Target, Photorhabdus luminescens subsp. laumondii TTO1 complete genome segment 4/17: MAILVNDNKININGHLIIFNQKIIKAIEIDNGSVLVLTDIPIGDDGLNNLFSYTNNGEFLWQIEPSDLQKEGQISYPYEGLNVVEGQYFVVDFYGRRIFFDPHTGLFLSRDVVK

Starting nanobody (VHH), numbered sequentially: QLQLVESGGGLVQAGGSMRLSCAASGTYRILDRGWHRQAPGKQRELVAKIPPGAIIYDDSVKGRFTISRDNTKNTVYLQMNSLKVEDTAVYYCAAREGDDQDYTYWGQGTQVTVSS

In silico complex, binder last:
């Protein structure tokens, strides 16, 4: 598997994908699909900035937006993407971990903030 | 049902430019839209597509073709510059709903002919 990242571009096995924003992190998961976290989104697509692609460069899903938005304020993008002991999570604006299924993008759990 | 209508094809000399349009109508939730083409005697192939947050080009058109969208008109465009004779094909717009690869919708196609 050859995955090459340069600024806003990722090449997945010869398939070039050009994101609207810089790529902060890309992680290959166990079925060969690739998770891509982009920098601060702009505009209508903007705030659920984690995407999944197949090992053939085909779009699979975009993560759901956070339910932590305040009424009347802009949403905040996810600020981190990590895997620890096989558990995948994004980090929200408040630094909380939100765990998700890397195959589907569905939320599983999140940190309890004291 | 989703309906896709291509327009803008025709005859152009090599080195020229042409812009294709694909208007969508009907009730739908579209995840990804794009263009494919089929030259005589060849299989239909991807040209460009515009999934959420990104753009994908086939290598044969990179740097020459530009895909864009206007959500207020439910229309996707393909600007084709520096056209070559090998770009001659029927161009089809296509769309997917959600994550289901089996729900690809196709327009009727528009002929692009590039003469030397």

All structures and effects on binding described here were computed rather than measured.

## Variant 1

G53A+G98E, in CDR2 and CDR3, was predicted to boost binding over the start and became the current lead. A53 kept the backbone hydrogen bond to target N20 and added packing against target D45 and F51, a gain consistent with its extra methyl group. E98 rested against target W61, where glycine had no steady partner, while binder K62 lost contact with target L16. Neither replacement could be credited alone.

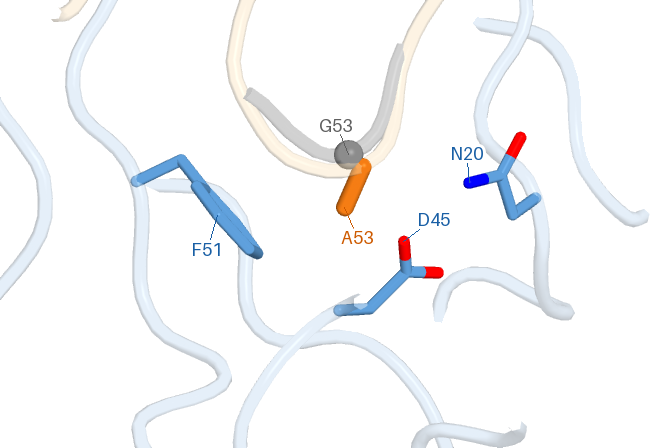
G53A beside target N20, D45 and F51, with the old side chain gray, the new one orange and the target blue. Throughout, dashed lines are the polar contacts of just the one model drawn; the text follows the consensus of the predictions, so the two can differ.

## Variant 2

R29S in CDR1 was predicted to diminish binding sharply relative to the current lead. The variant could not be placed reliably on the target. Because R29 had made no steady target contact, the contacts did not explain the loss.

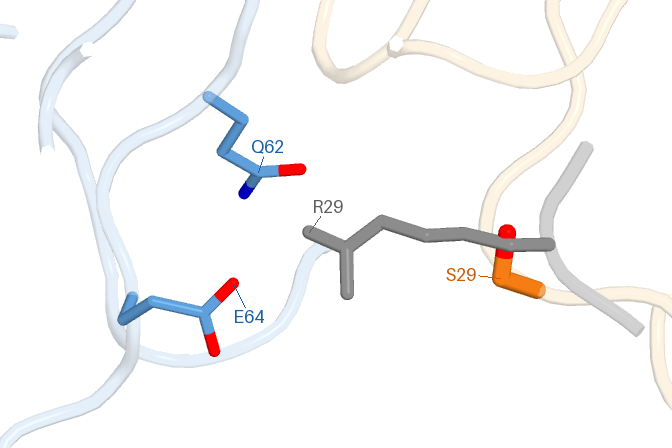
R29S overlaid on the lead's pose, with target Q62 and E64.

## Variant 3

E98P in CDR3 was predicted to destabilize the complex severely. E98 had lain against target W61, and with proline no dependable binding mode emerged. Since the starting glycine had managed without that contact, proline's restriction of the loop backbone was the likelier cause.

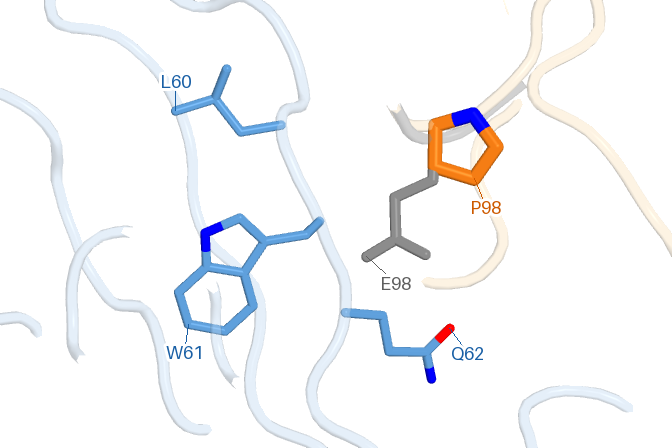
E98P overlaid on the lead's pose, with target L60, W61 and Q62.

## Variant 4

Together, the CDR2 replacements P51I+A53V were predicted to diminish binding greatly. In the current lead, P51 met target F59, and A53 met target N20, D45 and F51. The variant's placement was uncertain, perhaps because one or both branched side chains crowded this patch.

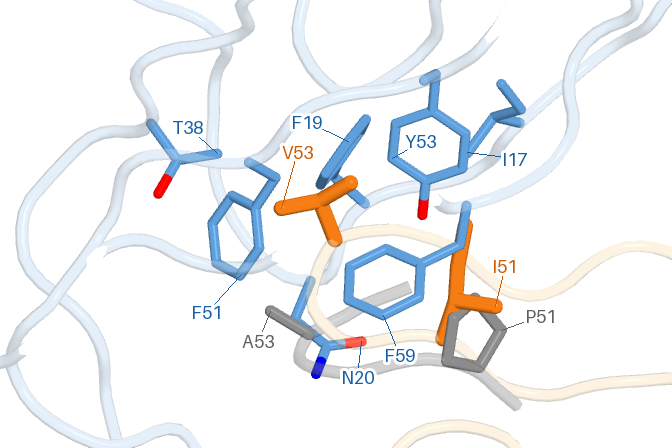
P51I+A53V on the lead's pose, near target N20, F51 and F59.

## Variant 5

P51A+A53G was predicted to destabilize the complex and was not kept. It removed the proline ring that touched target F59 and the methyl group beside target D45 and F51, leaving no trustworthy model of the interface. Reduced packing or a looser CDR2 may have contributed, although G53 had supported a defined interface at the start.

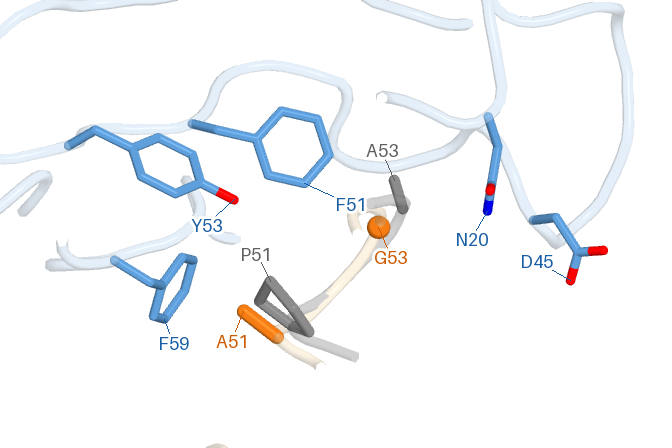
P51A+A53G with target N20, D45, F51 and F59.

## Variant 6

With P51I+I55R in CDR2, predicted binding diminished steeply. P51 had contacted target F59, and I55 had formed a backbone hydrogen bond with target I18. Arginine can form the same bond, so its charge or length, or the loss of proline, may have been responsible. The model was too uncertain to distinguish these possibilities.

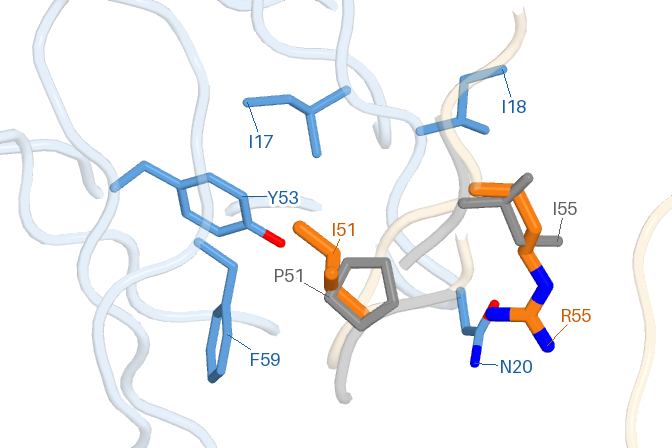
P51I+I55R on the lead's pose, near target I17, I18 and F59.

## Variant 7

E97L in CDR3 was predicted to stabilize the complex and was carried forward. Neither glutamate nor leucine touched the target consistently, so direct contacts did not account for the gain. Exchanging a negative charge for a hydrophobic group may have influenced the loop's conformation.

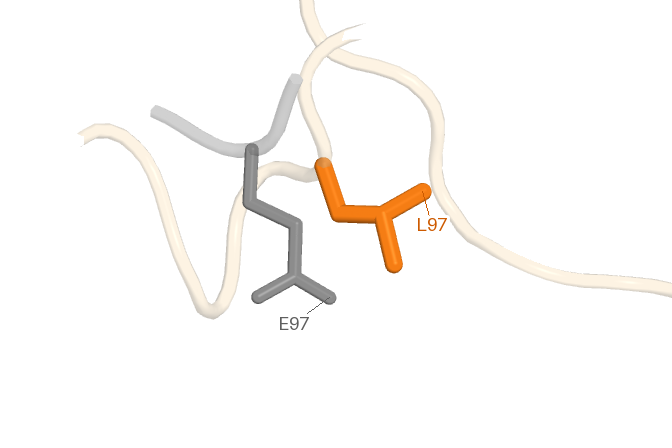
E97L, with no target residue close enough to be drawn.

## Variant 8

The CDR2 pair A53S+Y57L was predicted to boost binding, and both replacements entered the current lead. S53, only slightly larger than alanine, retained the backbone bond to target N20 and the packing on target F51, but not that on target D45. L57 had no lasting contact, whereas tyrosine had leaned on target I18. These lost contacts offered no explanation for the improvement, and neither replacement was tested separately.

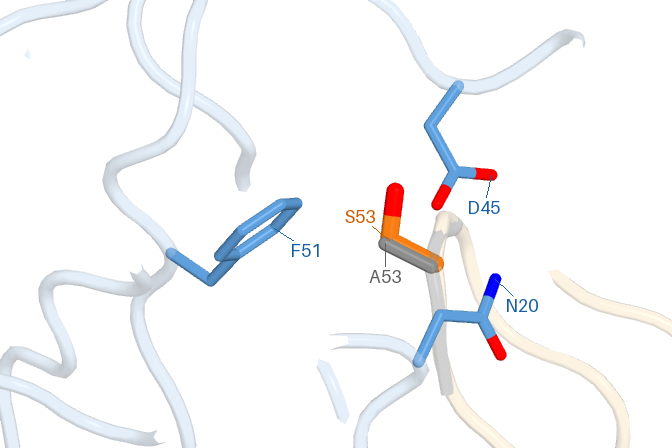
A53S with target N20, D45 and F51.

## Variant 9

On its own, S53W was predicted to destabilize the complex strongly. Serine had fitted against target F51 while its backbone bonded to target N20, but tryptophan yielded no convincing arrangement. The indole ring was probably too large for a position so close to the target backbone.

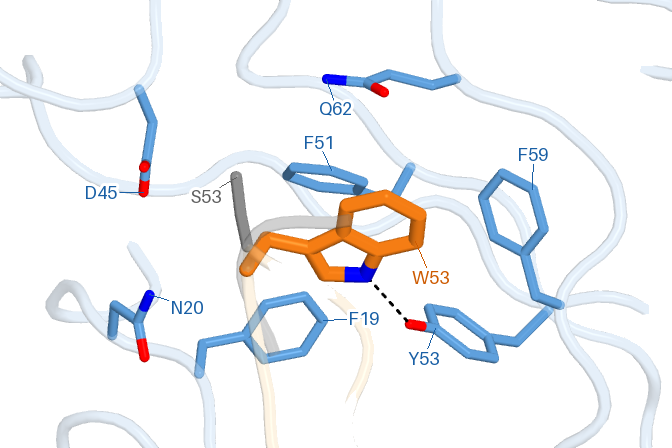
S53W among target F19, N20, D45 and F51.

## Variant 10

D32S+R96G, spanning CDR1 and CDR3, was predicted to diminish binding substantially. D32 had only grazed target F59, whereas R96 had hydrogen-bonded to that residue's backbone. Losing the arginine was a plausible reason for the poorly defined complex, though an effect of D32S could not be excluded.

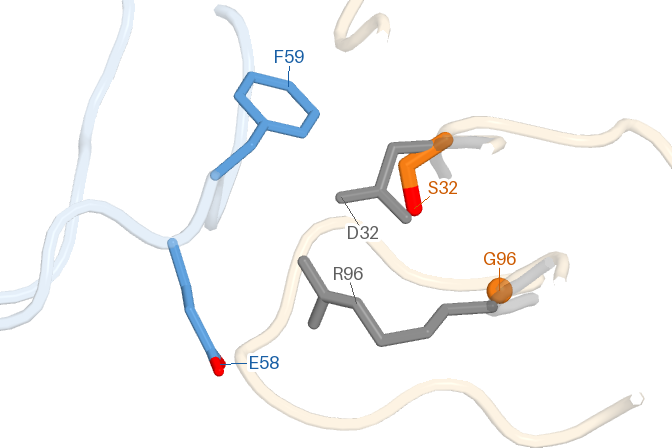
D32S+R96G on the lead's pose, with target E58 and F59.

## Variant 11

For A54M+R96Q, the prediction was a heavily destabilized complex. A54 in CDR2 had sat against target F19, and R96 had bonded to target F59; the new contacts could not be assigned. Methionine may have needed too much room, or the shorter, neutral glutamine may have failed to replace arginine's bond.

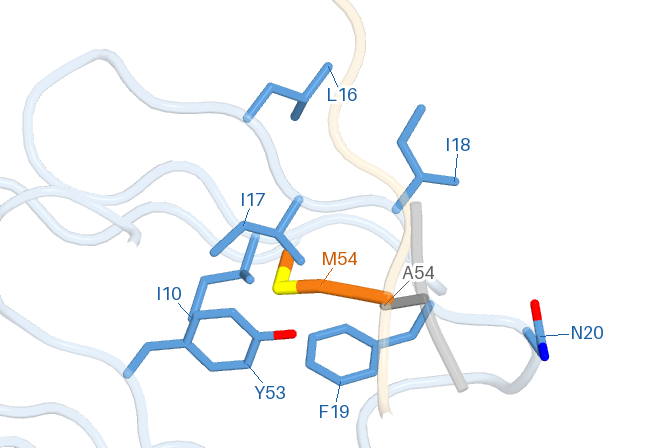
A54M on the lead's pose, near target I17, F19 and Y53.

## Variant 12

A54F+I56M in CDR2 was predicted to diminish binding by a wide margin. A54 and I56 had packed against target F19 and I17, respectively, flanking the backbone bond between binder I55 and target I18. No reliable pose remained, possibly because a bulkier or longer side chain pushed CDR2 away from this target strand.

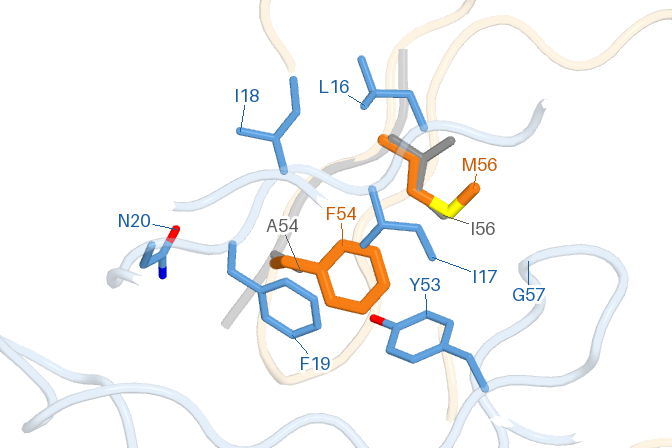
A54F+I56M on the lead's pose, along target I17, I18 and F19.

## Variant 13

S53K+R96M greatly destabilized the predicted complex. Neither the contacts of S53 with target N20 and F51 nor the bond from R96 to target F59 could be traced with confidence afterward. Lysine put a long, charged chain at an apparently tight site, and methionine lacked arginine's side-chain hydrogen-bond donors; either could have mattered.

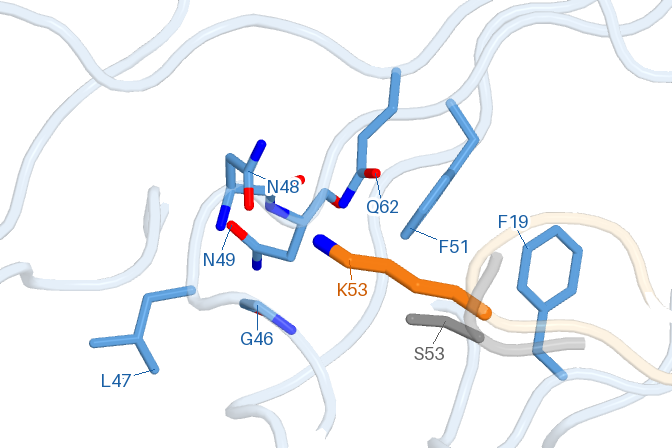
S53K on the lead's pose, near target F19, N49 and F51.

## Variant 14

Introducing P51L+S53L was predicted to diminish binding severely. Compact residues had faced target F59 and F51, and with two leucines the binder's position became unclear. Crowding against these aromatic rings was a reasonable inference, though neither leucine was tested alone.

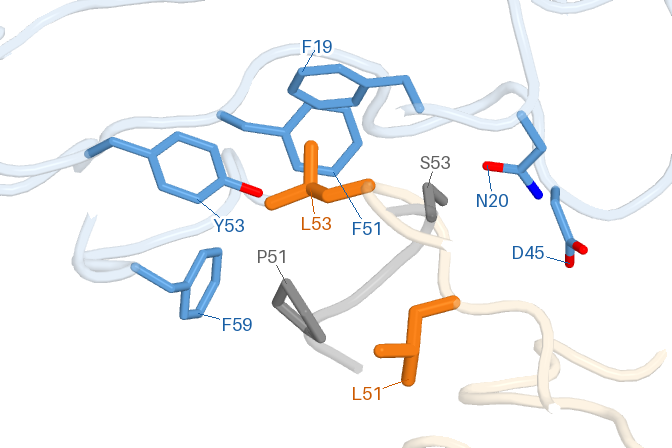
P51L+S53L with target N20, F51 and F59.

## Variant 15

S53R+R96Y was predicted to destabilize the complex drastically. No credible interface replaced the one in which S53 met target F51 and R96 bonded to target F59. Arginine may have been too large at position 53, and the rigid tyrosine ring may have been unable to reproduce the bond from position 96.

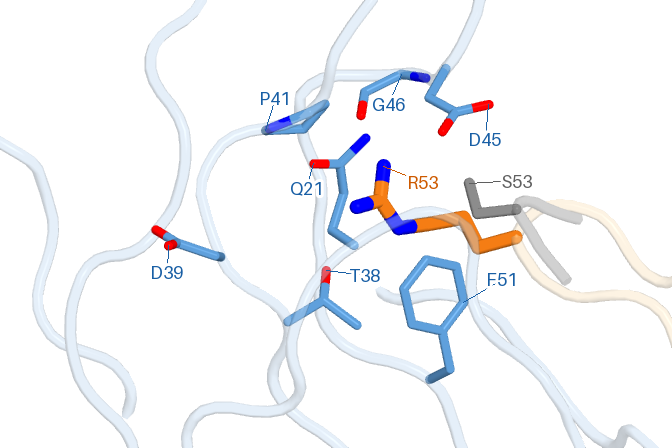
S53R on the lead's pose, near target D39, D45 and F51.

## Variant 16

With K49S+P52E in CDR2, binding was predicted to diminish sharply. K49 had only brushed target E58, while P52 had nestled against target F51 and F59. The variant's placement was unresolved. A carboxylate would plausibly suit that aromatic surface poorly, but removal of the lysine may also have contributed.

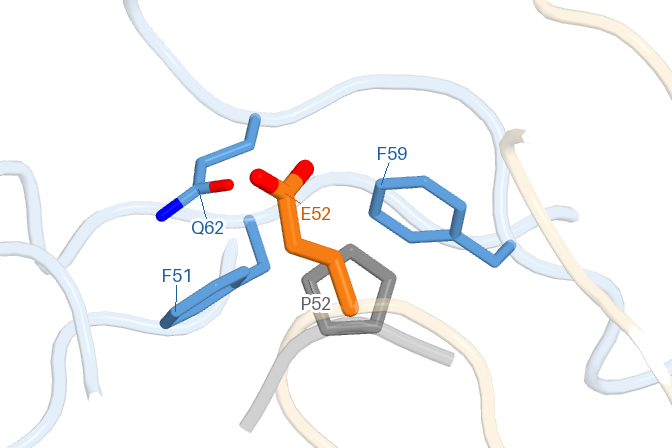
P52E on the lead's pose, with target F51, F59 and Q62.

## The best design and what the predictions favored

Variant 8 ranked highest, differing from the start by G53S+Y57L+E97L+G98E. Together these replacements were predicted to boost binding greatly, with moderate confidence in the modelled interface.

Final nanobody: QLQLVESGGGLVQAGGSMRLSCAASGTYRILDRGWHRQAPGKQRELVAKIPPSAIILDDSVKGRFTISRDNTKNTVYLQMNSLKVEDTAVYYCAARLEDDQDYTYWGQGTQVTVSS

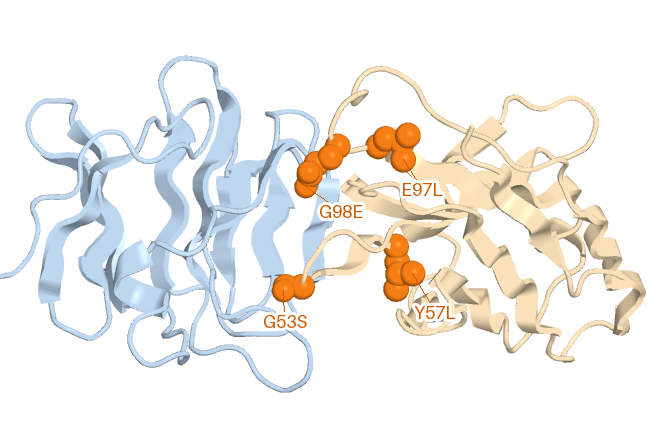
The final complex, with the target pale blue, the binder pale orange and side chains that differ from the start as orange spheres.

CDR2 carried most of this interface. Binder S53 and I55 formed backbone hydrogen bonds with target N20 and I18, while binder A54, I55 and I56 packed along target F19, I18 and I17. Binder L31, P51 and P52 covered target F59, and binder P52 and S53 met target F51. From CDR3, R96 bonded to the backbone of target F59. Framework K62 lay near target K9, a potentially repulsive pairing.

The predictions favored a small residue, serine or alanine, at binder position 53, together with L97. They also favored keeping the prolines at 51 and 52, a small A54, hydrophobic I55 and I56, and the hydrogen-bond donor R96, although these were only ever replaced in pairs of changes. L57 and E98 likewise entered with partners. The predictions argued against bulky side chains at 53 and probably 54, proline at 98, and serine in place of R29, despite that arginine's lack of a steady target contact.